# Reading a nanobody interface on a Campylobacter flavin reductase, round by round

The target is the Rrf2-linked NADH-flavin reductase from Campylobacter, possibly one domain of it; as its name says, it belongs with enzymes that use NADH to reduce flavins. The binder is a nanobody, a single antibody domain that reaches its target mainly through three loops, CDR1, CDR2 and CDR3. Residues are numbered sequentially along each chain.

Target sequence: MAAHLVNLLEGTSTRLIVVGGAGTLFVDSKGTMLMDTPDFPAAYMGVVKATAESYFELKGSTNVLWTYVSPAGDYDANGARTGKYVLGGDDLILNSKNESYISYADLALAIIDELKNKKFIQKRFTAVCERA

Starting nanobody: EVQLVESGGGLVQPGGSLRLSCAASGGTSSSAIWGWFRQAPGKEREFVAAIEWAGGETAYADSVKGRFTISADNSKNTAYLQMNSLKPEDTAVYYCAKFGFLSEPDWGQGTLVTVSS

This is the structural model for those sequences.
């Protein structure tokens, strides 16, 4: 999937935004990814690895203006637009209630802001907001 | 306190099809993964299929590949399992699950699928 898009877009000025998964976010300073934690259910590893593969395919590209977006672990289609998201990079972050939570509306705002701010070209970001 | 309710189970002849649905309600965590599991009498619960909502990536148990298709409509908080070319070995109670990376899976109550002539 990502390899086709990289091949199509290489050398262009087009921004490629990929909303993927949280499995590759780091949970400690030792580089442990969320998907690699001891309590991660093995039954879901196949699908989580497939999603993570897109991230690693993008990360290897230097000629596409990609940004990978890892939603919070709880990505809420029905959540309120608070307008007050907090950005992170490659590390799992939590809101003030210690939740990995983002609404669709606030993640959409974060993506729109990234298109303007260009902070995460060829990088990954994550975001959390408060549950309203 | 997410509640999952499966539906669509029933009696079907070998070679037939059924479509299972799982609707989530309550203080819904969006959760990153929908899963389907099944348990035949006297056997352990086994994995059937999973879909990661964001990327649409799927995984299937070998015994159902090519016959079953998982899908989801996350705006409706609903997952589906299309089961084709059903065999007597597919007889089981089918459970849906939602998994968030930081919490235990939420499980449904199950819906019975019986494949018999």
């Amino acid at each position: 999937m990502a390899a086709h898009l990289v091949n199509l877009l290489e050398g262009t000025s087009t921004r490629l935004i990929v909303v993927g998964g949280a499995g590759t976010l780091f949970v400690d300073s030792k580089g442990t990814m969320l998907m690699d934690t001891p309590d991660f259910p093995a039954a879901y590893m196949g699908v989580v690895k497939a999603t993570a593969e897109s991230y690693f395919e993008l990360k290897g590209s230097t000629n596409v203006l990609w940004t990978y977006v890892s939603p919070a672990g709880d990505y809420d289609a029905n959540g309120a637009r608070t307008g007050k998201y907090v950005l992170g990079g490659d590390d799992l972050i939590l809101n003030s209630k210690n939740e990995s939570y983002i609404s669709y509306a606030d993640l959409a705002l974060a993506i729109i802001d990234e298109l303007k701010n260009k902070k995460f070209i060829q990088k990954r970001f994550t975001a959390v907001c408060e549950r309203a | 306190e997410v509640q999952l309710v499966e539906s669509g189970g029933g009696l079907v002849q070998p070679g037939g099809s059924l479509r299972l649905s799982c609707a989530a309600s309550g203080g819904t965590s969006s959760s990153a993964i929908w899963g389907w599991f099944r348990q035949a009498p006297g056997k352990e619960r086994e994995f059937v299929a999973a879909i990661e909502w964001a990327g649409g990536e799927t995984a299937y148990a070998d015994s159902v590949k090519g016959r079953f298709t998982i899908s989801a409509d996350n705006s409706k908080n609903t997952a589906y399992l299309q089961m084709n070319s059903l065999k007597p070995e597919d007889t089981a109670v089918y459970y849906c699950a939602k998994f968030g990376f930081l919490s235990e899976p939420d499980w449904g109550q199950g819906t019975l699928v019986t494949v018999s002539s």

The site mixes two kinds of surface. One part is largely nonpolar, with target residues L34, M35, F40, A43, Y44, V47 and V48. Beside it runs a more polar edge with G73, D74, Y75, D76, A77 and N78, and Y104 close by. Target residues G20 to G23 and T51 complete much of the rest.

Every structure and every outcome here is computed; nobody has measured whether any of these designs binds. Each round tests one replacement against the running best, and only a replacement that comes out ahead is carried forward.

## 1. S31R

Binder residue S31 sits in CDR1. What happens to the starting design when this small, polar serine becomes a long, positively charged arginine?

Prediction: S31R comes out behind, and the starting design remains the running best. Neither version settles into a placement the model trusts, so there are no dependable contacts to compare at position 31. The contacts cannot explain this result, and it is safer to leave it unexplained than to invent a clash or a lost bond.

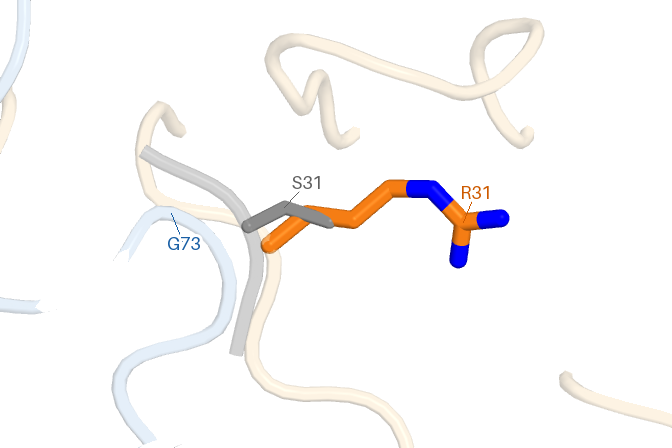
S31R in close-up, with the old side chain in gray, the new one in orange and target residue G73 in blue. Here and below, any dashes link polar atoms that lie close in one sampled model; the discussion ignores those that don't recur across predictions.

## 2. F101W

Binder residue F101 lies in CDR3. Both phenylalanine and tryptophan are aromatic, but tryptophan is larger. Does the exchange matter?

Prediction: F101W comes out ahead and becomes the running best. With F101 the model has no trustworthy placement; with W101 it does, and the new side chain lies against target residues A22, G23, L34, M35, F40, V48 and G73. A likely reason is size: the broader ring system can cover more of this mostly nonpolar surface.

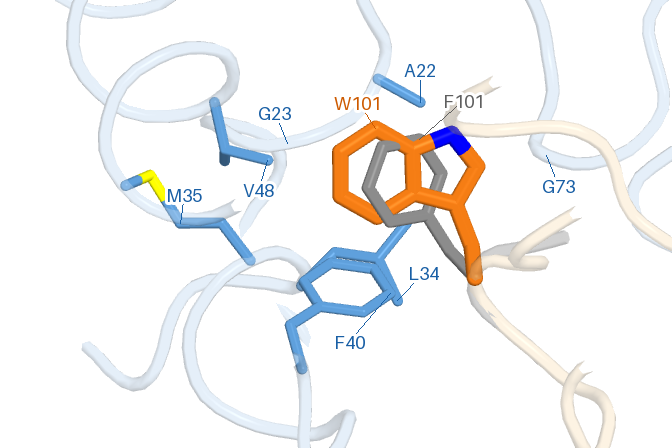
F101W in close-up, with target residues A22, G23, L34, M35, F40, V48 and G73.

## 3. S103R

S103 is also in CDR3, two positions after W101. How does the running best respond when this serine becomes arginine?

Prediction: S103R is predicted to bind more weakly, so S103 stays. Neither the serine nor the arginine keeps a steady contact with the target. The long, charged side chain finds no partner in the model, but that alone does not show why the design should lose ground.

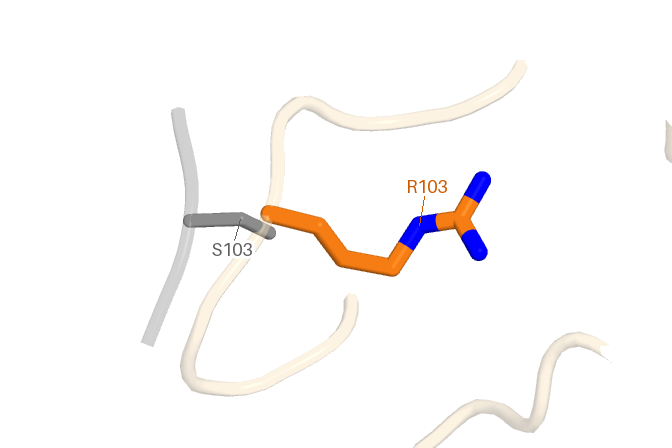
S103R in close-up, with no target residue near enough to be drawn.

## 4. S31K

Return to CDR1 and binder residue S31, now in the design that carries W101. What does a lysine do here, with its positive charge and flexible chain?

Prediction: S31K falls far behind, and the running best is unchanged. Before the replacement, S31 only grazes target residues G73 and D74. Afterwards the model no longer finds a dependable placement for the nanobody. Lysine's charge is opposite to that of D74, so attraction might have been expected; the contacts do not explain why the result goes the other way.

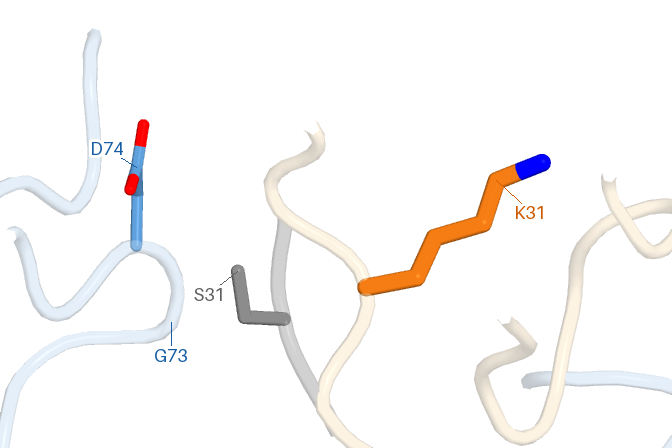
S31K in close-up, the variant laid onto the earlier design's pose, with target residues G73 and D74.

## 5. G55T

G55 sits in CDR2 and has no side chain beyond a hydrogen. What follows from giving this position threonine's small, branched side chain?

Prediction: G55T comes out ahead and is carried forward, joining W101 in the running best. G55 makes only slight contact with target residues V19 and G20, whereas T55 rests against G20 and T51. Elsewhere, binder residue W53 gives up its contact with Y75, so the change is not all gain. The added side chain probably helps by filling space that glycine leaves open.

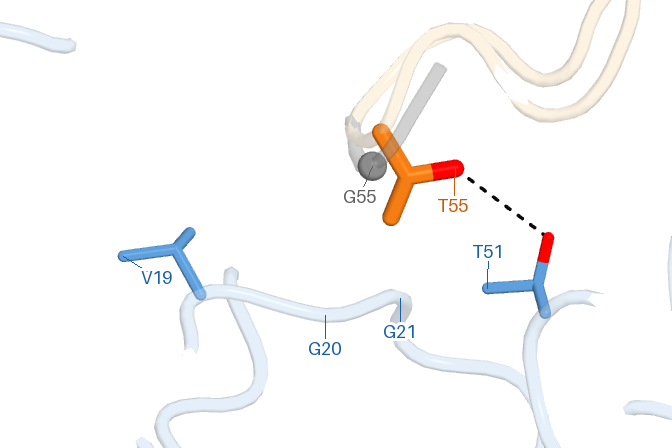
G55T in close-up, with target residues V19, G20, G21 and T51.

## 6. S103R

The same CDR3 replacement can be asked again in a new setting, now that the binder carries T55. Does arginine at position 103 fare differently?

Prediction: S103R is again predicted to bind more weakly, and S103 is kept. Position 103 still has no steady target contact with either residue. Elsewhere S30 now lies against D74, W53 against Y104 and E57 against A50, while the hydrogen bond from the backbone of binder residue S75 to N78 disappears. More contacts are gained than lost, so a simple tally does not account for the outcome.

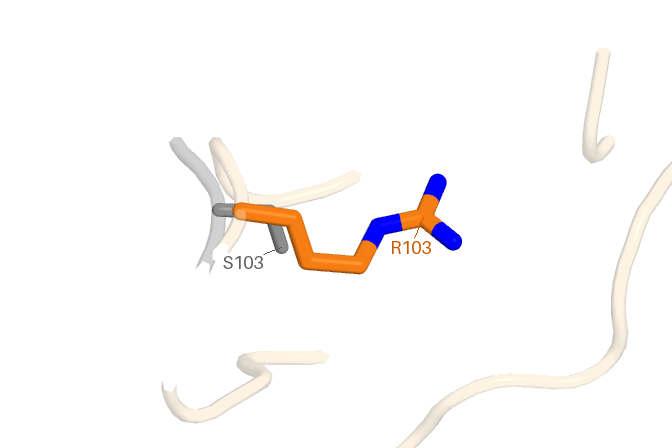
S103R in close-up on the design carrying T55, with no target residue near enough to be drawn.

## 7. I33Y

I33 is a greasy, branched residue in CDR1. What if it becomes tyrosine, which is larger, aromatic and carries a polar hydroxyl?

Prediction: I33Y comes out behind, so isoleucine remains. I33 rests against target residues Y44 and V48. Y33 touches F40, V47 and V48 instead, losing Y44, and W53 regains a contact with Y75. The tyrosine is hardly short of neighbors. Perhaps its bulk or its polar group suits this nonpolar patch less well, but the contacts do not settle the matter.

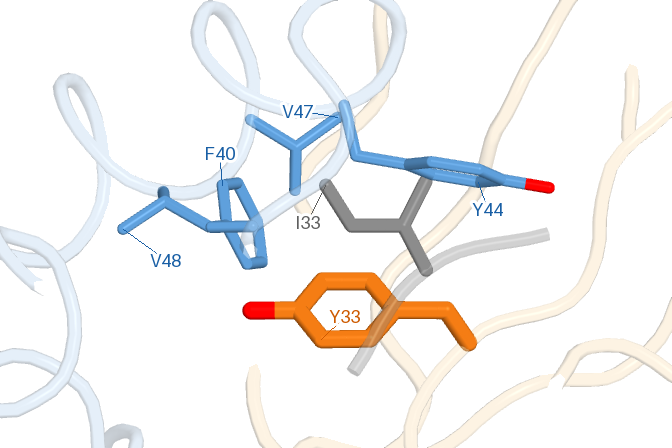
I33Y in close-up, with target residues F40, Y44, V47 and V48.

## 8. S30M

S30 is a small, polar CDR1 residue. How does the running best fare with methionine there, longer and nonpolar?

Prediction: S30M falls far behind and is not kept. S30's side chain makes a hydrogen bond to the backbone of target residue G73. With M30 the model loses any placement it can rely on. Methionine's side chain cannot replace that hydrogen bond, which is a plausible part of the reason, though losing the whole pose is a larger effect than one bond readily explains.

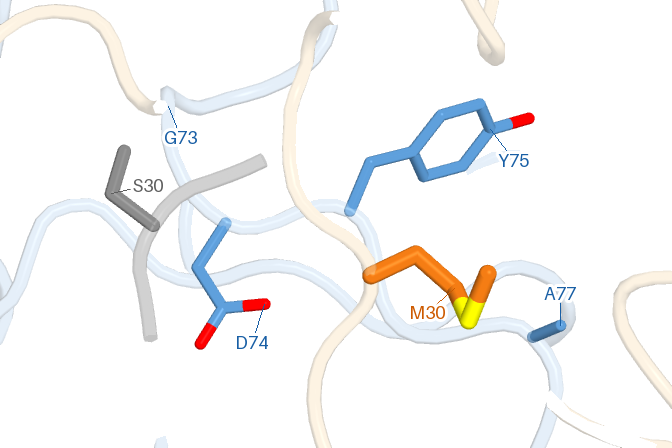
S30M in close-up, the variant laid onto the earlier design's pose, with target residues G73, D74, Y75 and A77.

## 9. A32Y

A32, between S31 and I33 in CDR1, has one of the smallest side chains. Can the position take a tyrosine?

Prediction: A32Y is predicted to bind far more weakly, and alanine stays. A32 makes only a light touch on target residue F40, and with Y32 the modelled placement is no longer reliable. The likeliest inference is crowding, since a large ring replaces a single methyl group. Without a trusted pose, no particular clash can be named.

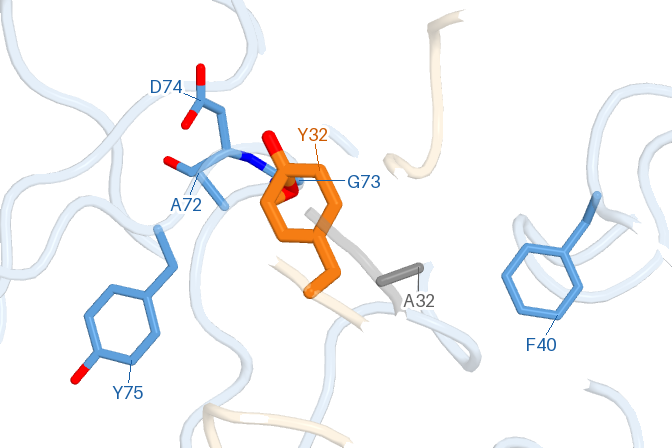
A32Y in close-up, with target residues F40, A72, G73, D74 and Y75.

## 10. G100R

G100 comes just before W101 in CDR3. What does arginine do in place of this bare glycine?

Prediction: G100R comes out behind, leaving the running best as it was. G100 brushes target residues P38 and F40; R100 brushes D74 instead, and the whole pose shifts. F37 gains contact with A43, and E57 with A50. In exchange, T28 leaves R131, A54 leaves Y75, and W53 loses its hydrogen bond to the backbone of Y75. Any attraction between arginine and D74 seems too slight to repay those losses.

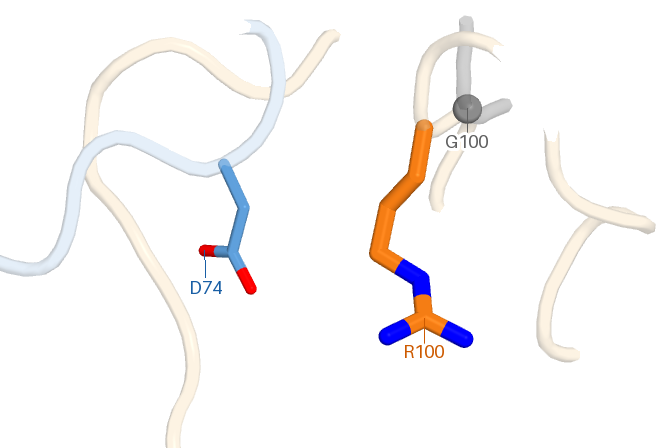
G100R in close-up, with target residue D74.

## 11. L102Q

L102 follows W101 in CDR3. Glutamine is similar in length to leucine but polar. Is length enough?

Prediction: L102Q falls far behind, and L102 is retained. The leucine has only light contact with target residues L34 and S100, yet with Q102 the model finds no placement it trusts. The probable reason is polarity: glutamine is a poorer match for a nonpolar neighbor such as L34. The modest contacts of L102 give little warning of so large an effect.

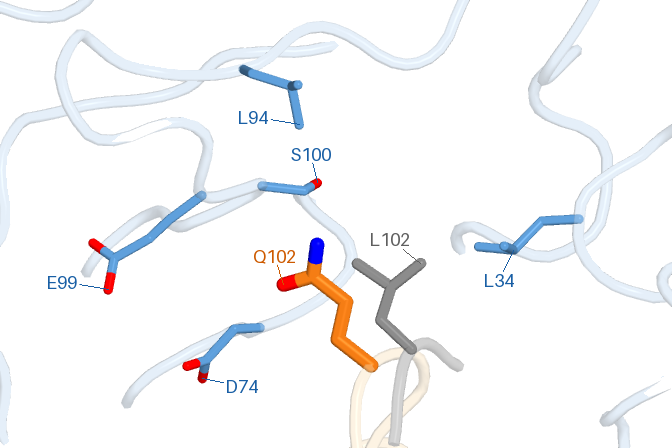
L102Q in close-up, with target residues L34, D74, L94, E99 and S100.

## 12. G100I

Position 100 comes up once more, this time with isoleucine, which is bulky and nonpolar. How does it compare with the glycine?

Prediction: G100I comes out ahead and is carried forward, so the running best now holds T55, I100 and W101. The light touches of G100 on P38 and F40 give way to I100 resting against D74. In CDR1, S29 gains a hydrogen bond to D76, S30 gains one to D74, and I33 now meets V47; T28 loses R131. An isoleucine beside an aspartate is not an obvious match, so the benefit may come largely through the new CDR1 contacts.

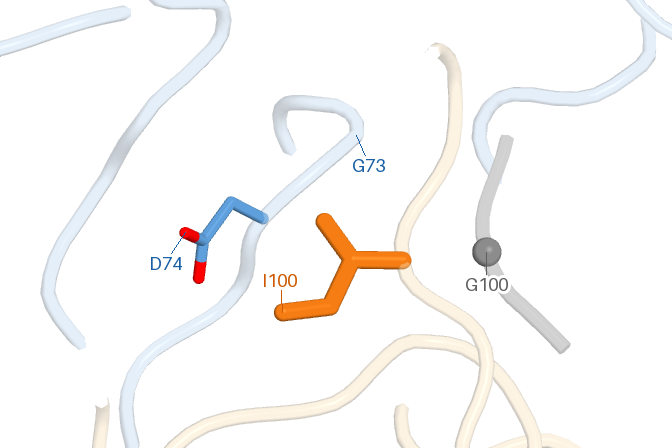
G100I in close-up, with target residues G73 and D74.

## 13. S103T

Threonine keeps serine's hydroxyl and adds a methyl group. Does so mild a replacement at S103 in CDR3 register?

Prediction: S103T comes out level with the running best, so S103 is kept. Neither residue holds a steady target contact. Elsewhere, binder residue A50 loses its contact with V47, with no clear effect on the outcome. A small change at a position that does not touch the target would be expected to matter little.

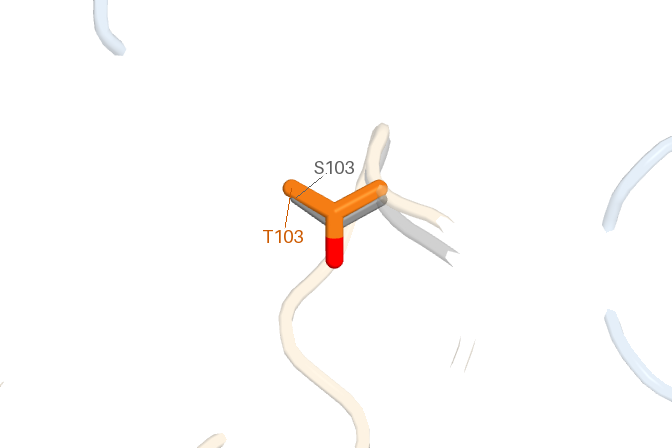
S103T in close-up, with no target residue near enough to be drawn.

## 14. S31Y

S31 in CDR1 is tested with an aromatic residue. Tyrosine is large but uncharged; does it find something to hold?

Prediction: S31Y is predicted to bind more weakly, and S31 remains. Both the serine and the tyrosine do no more than skim target residue Y75. The extra ring therefore adds bulk without adding a firm contact, which may be why it does not pay, although the contacts show no specific harm.

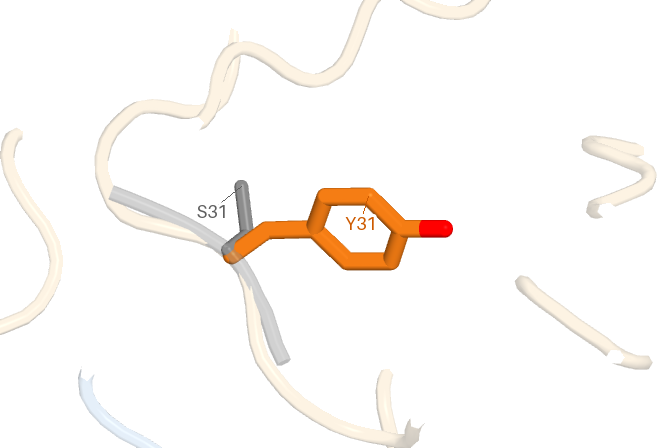
S31Y in close-up, with no target residue near enough to be drawn.

## 15. W101V

What remains if W101, the large aromatic residue in CDR3, is cut down to valine, which is nonpolar but much smaller?

Prediction: W101V falls far behind, and tryptophan stays. W101 lies against A22, G23, L34, M35, F40, V48 and G73 on the target; with V101 the reliable placement is gone. Valine is greasy enough for the patch but probably too small to cover it. Size also fits the earlier comparison with phenylalanine.

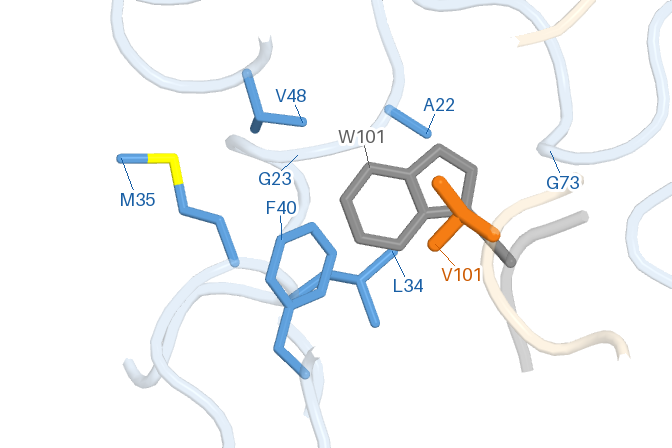
W101V in close-up, with target residues A22, G23, L34, M35, F40, V48 and G73.

## 16. S30E

S30 in CDR1 now faces glutamate, which is longer and negatively charged. Can it serve in place of serine?

Prediction: S30E comes out behind, so S30 is kept. The serine hydrogen-bonds to D74 and rests against D76. E30 contacts A77 and Y104, with a hydrogen bond to Y104 and another between its backbone and that of Y75. S29 trades its bond to D76 for bonds to D74 and the backbone of Y75, while A54 loses Y75 and N74 loses its hydrogen bond to Y104. Despite the new contacts, a negative charge near two aspartates is probably unwelcome.

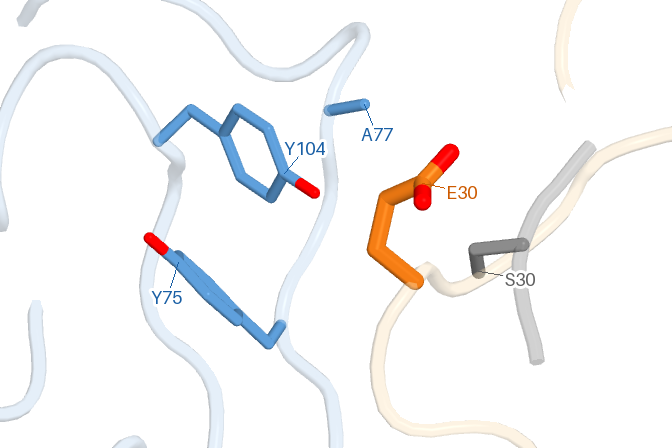
S30E in close-up, the old binder laid onto the new pose, with target residues Y75, A77 and Y104.

## 17. S29A

S29 is S30's neighbor in CDR1. What does removing its hydroxyl, by replacement with alanine, do?

Prediction: S29A is predicted to bind more weakly, and the running best stands. S29 makes a hydrogen bond to target residue D76. A29 cannot do so through its side chain and rests against N78 instead. Losing that polar link is the simplest explanation.

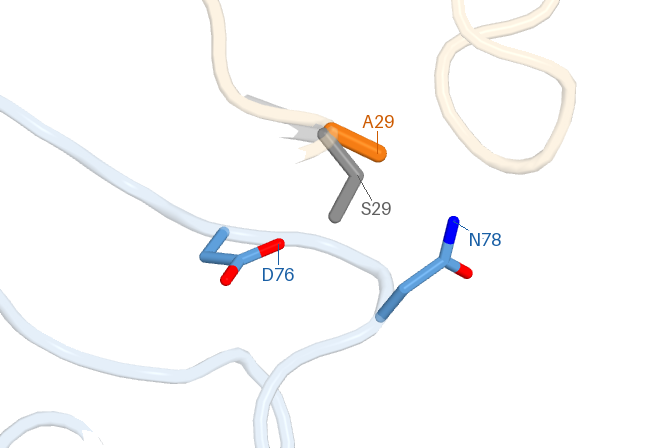
S29A in close-up, with target residues D76 and N78.

## The final design

The overall best is the design from round 12, carrying G55T/G100I/F101W. It is predicted to bind far more tightly than the starting design, and its modelled pose is a confident one.

Final nanobody: EVQLVESGGGLVQPGGSLRLSCAASGGTSSSAIWGWFRQAPGKEREFVAAIEWATGETAYADSVKGRFTISADNSKNTAYLQMNSLKPEDTAVYYCAKFIWLSEPDWGQGTLVTVSS

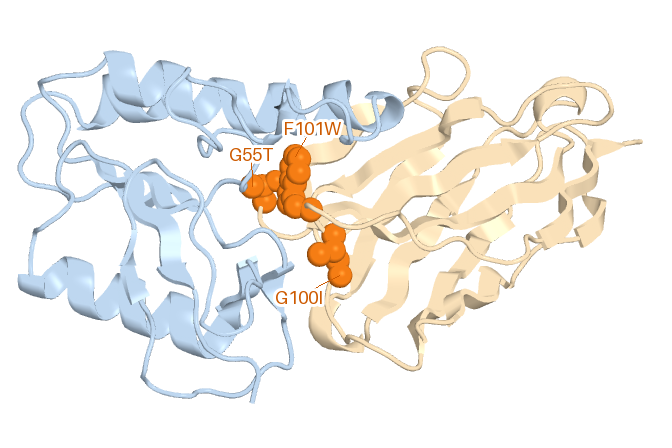
The whole final complex, with the target in pale blue, the binder in pale orange and the side chains that differ from the start as orange spheres.

## What this target wants from a binder

The predictions favor a large aromatic anchor in CDR3. W101 covers the nonpolar patch around L34, M35, F40 and V48, and neither phenylalanine nor valine matches it. Beside it, L102 should stay nonpolar, since glutamine costs the pose. Position 100 favors isoleucine over both glycine and arginine, so bulk alone is not the rule there.

CDR1 favors small, polar residues facing the target's acidic edge. S29 and S30 can hydrogen-bond to D76 and D74; alanine at 29, and methionine or glutamate at 30, all come out behind. S31 tolerates none of arginine, lysine or tyrosine, for reasons the contacts leave open. A32 appears to need to stay small, and I33 does better than tyrosine, though each rests on a single test.

In CDR2, threonine at 55 is favored over glycine. W53, which reaches Y75 and Y104 in the final model, and F99, which lies against F40, P41 and Y44, look useful too, but neither was varied. S103 is best left alone or changed gently: threonine makes no clear difference, while arginine loses twice.

What to avoid, then, is a polar residue at 102, a smaller one at 101, and large or charged replacements in CDR1. Above all, the aspartates are no invitation to add positive charge: arginine at 100 and lysine at 31 both fail in the predictions.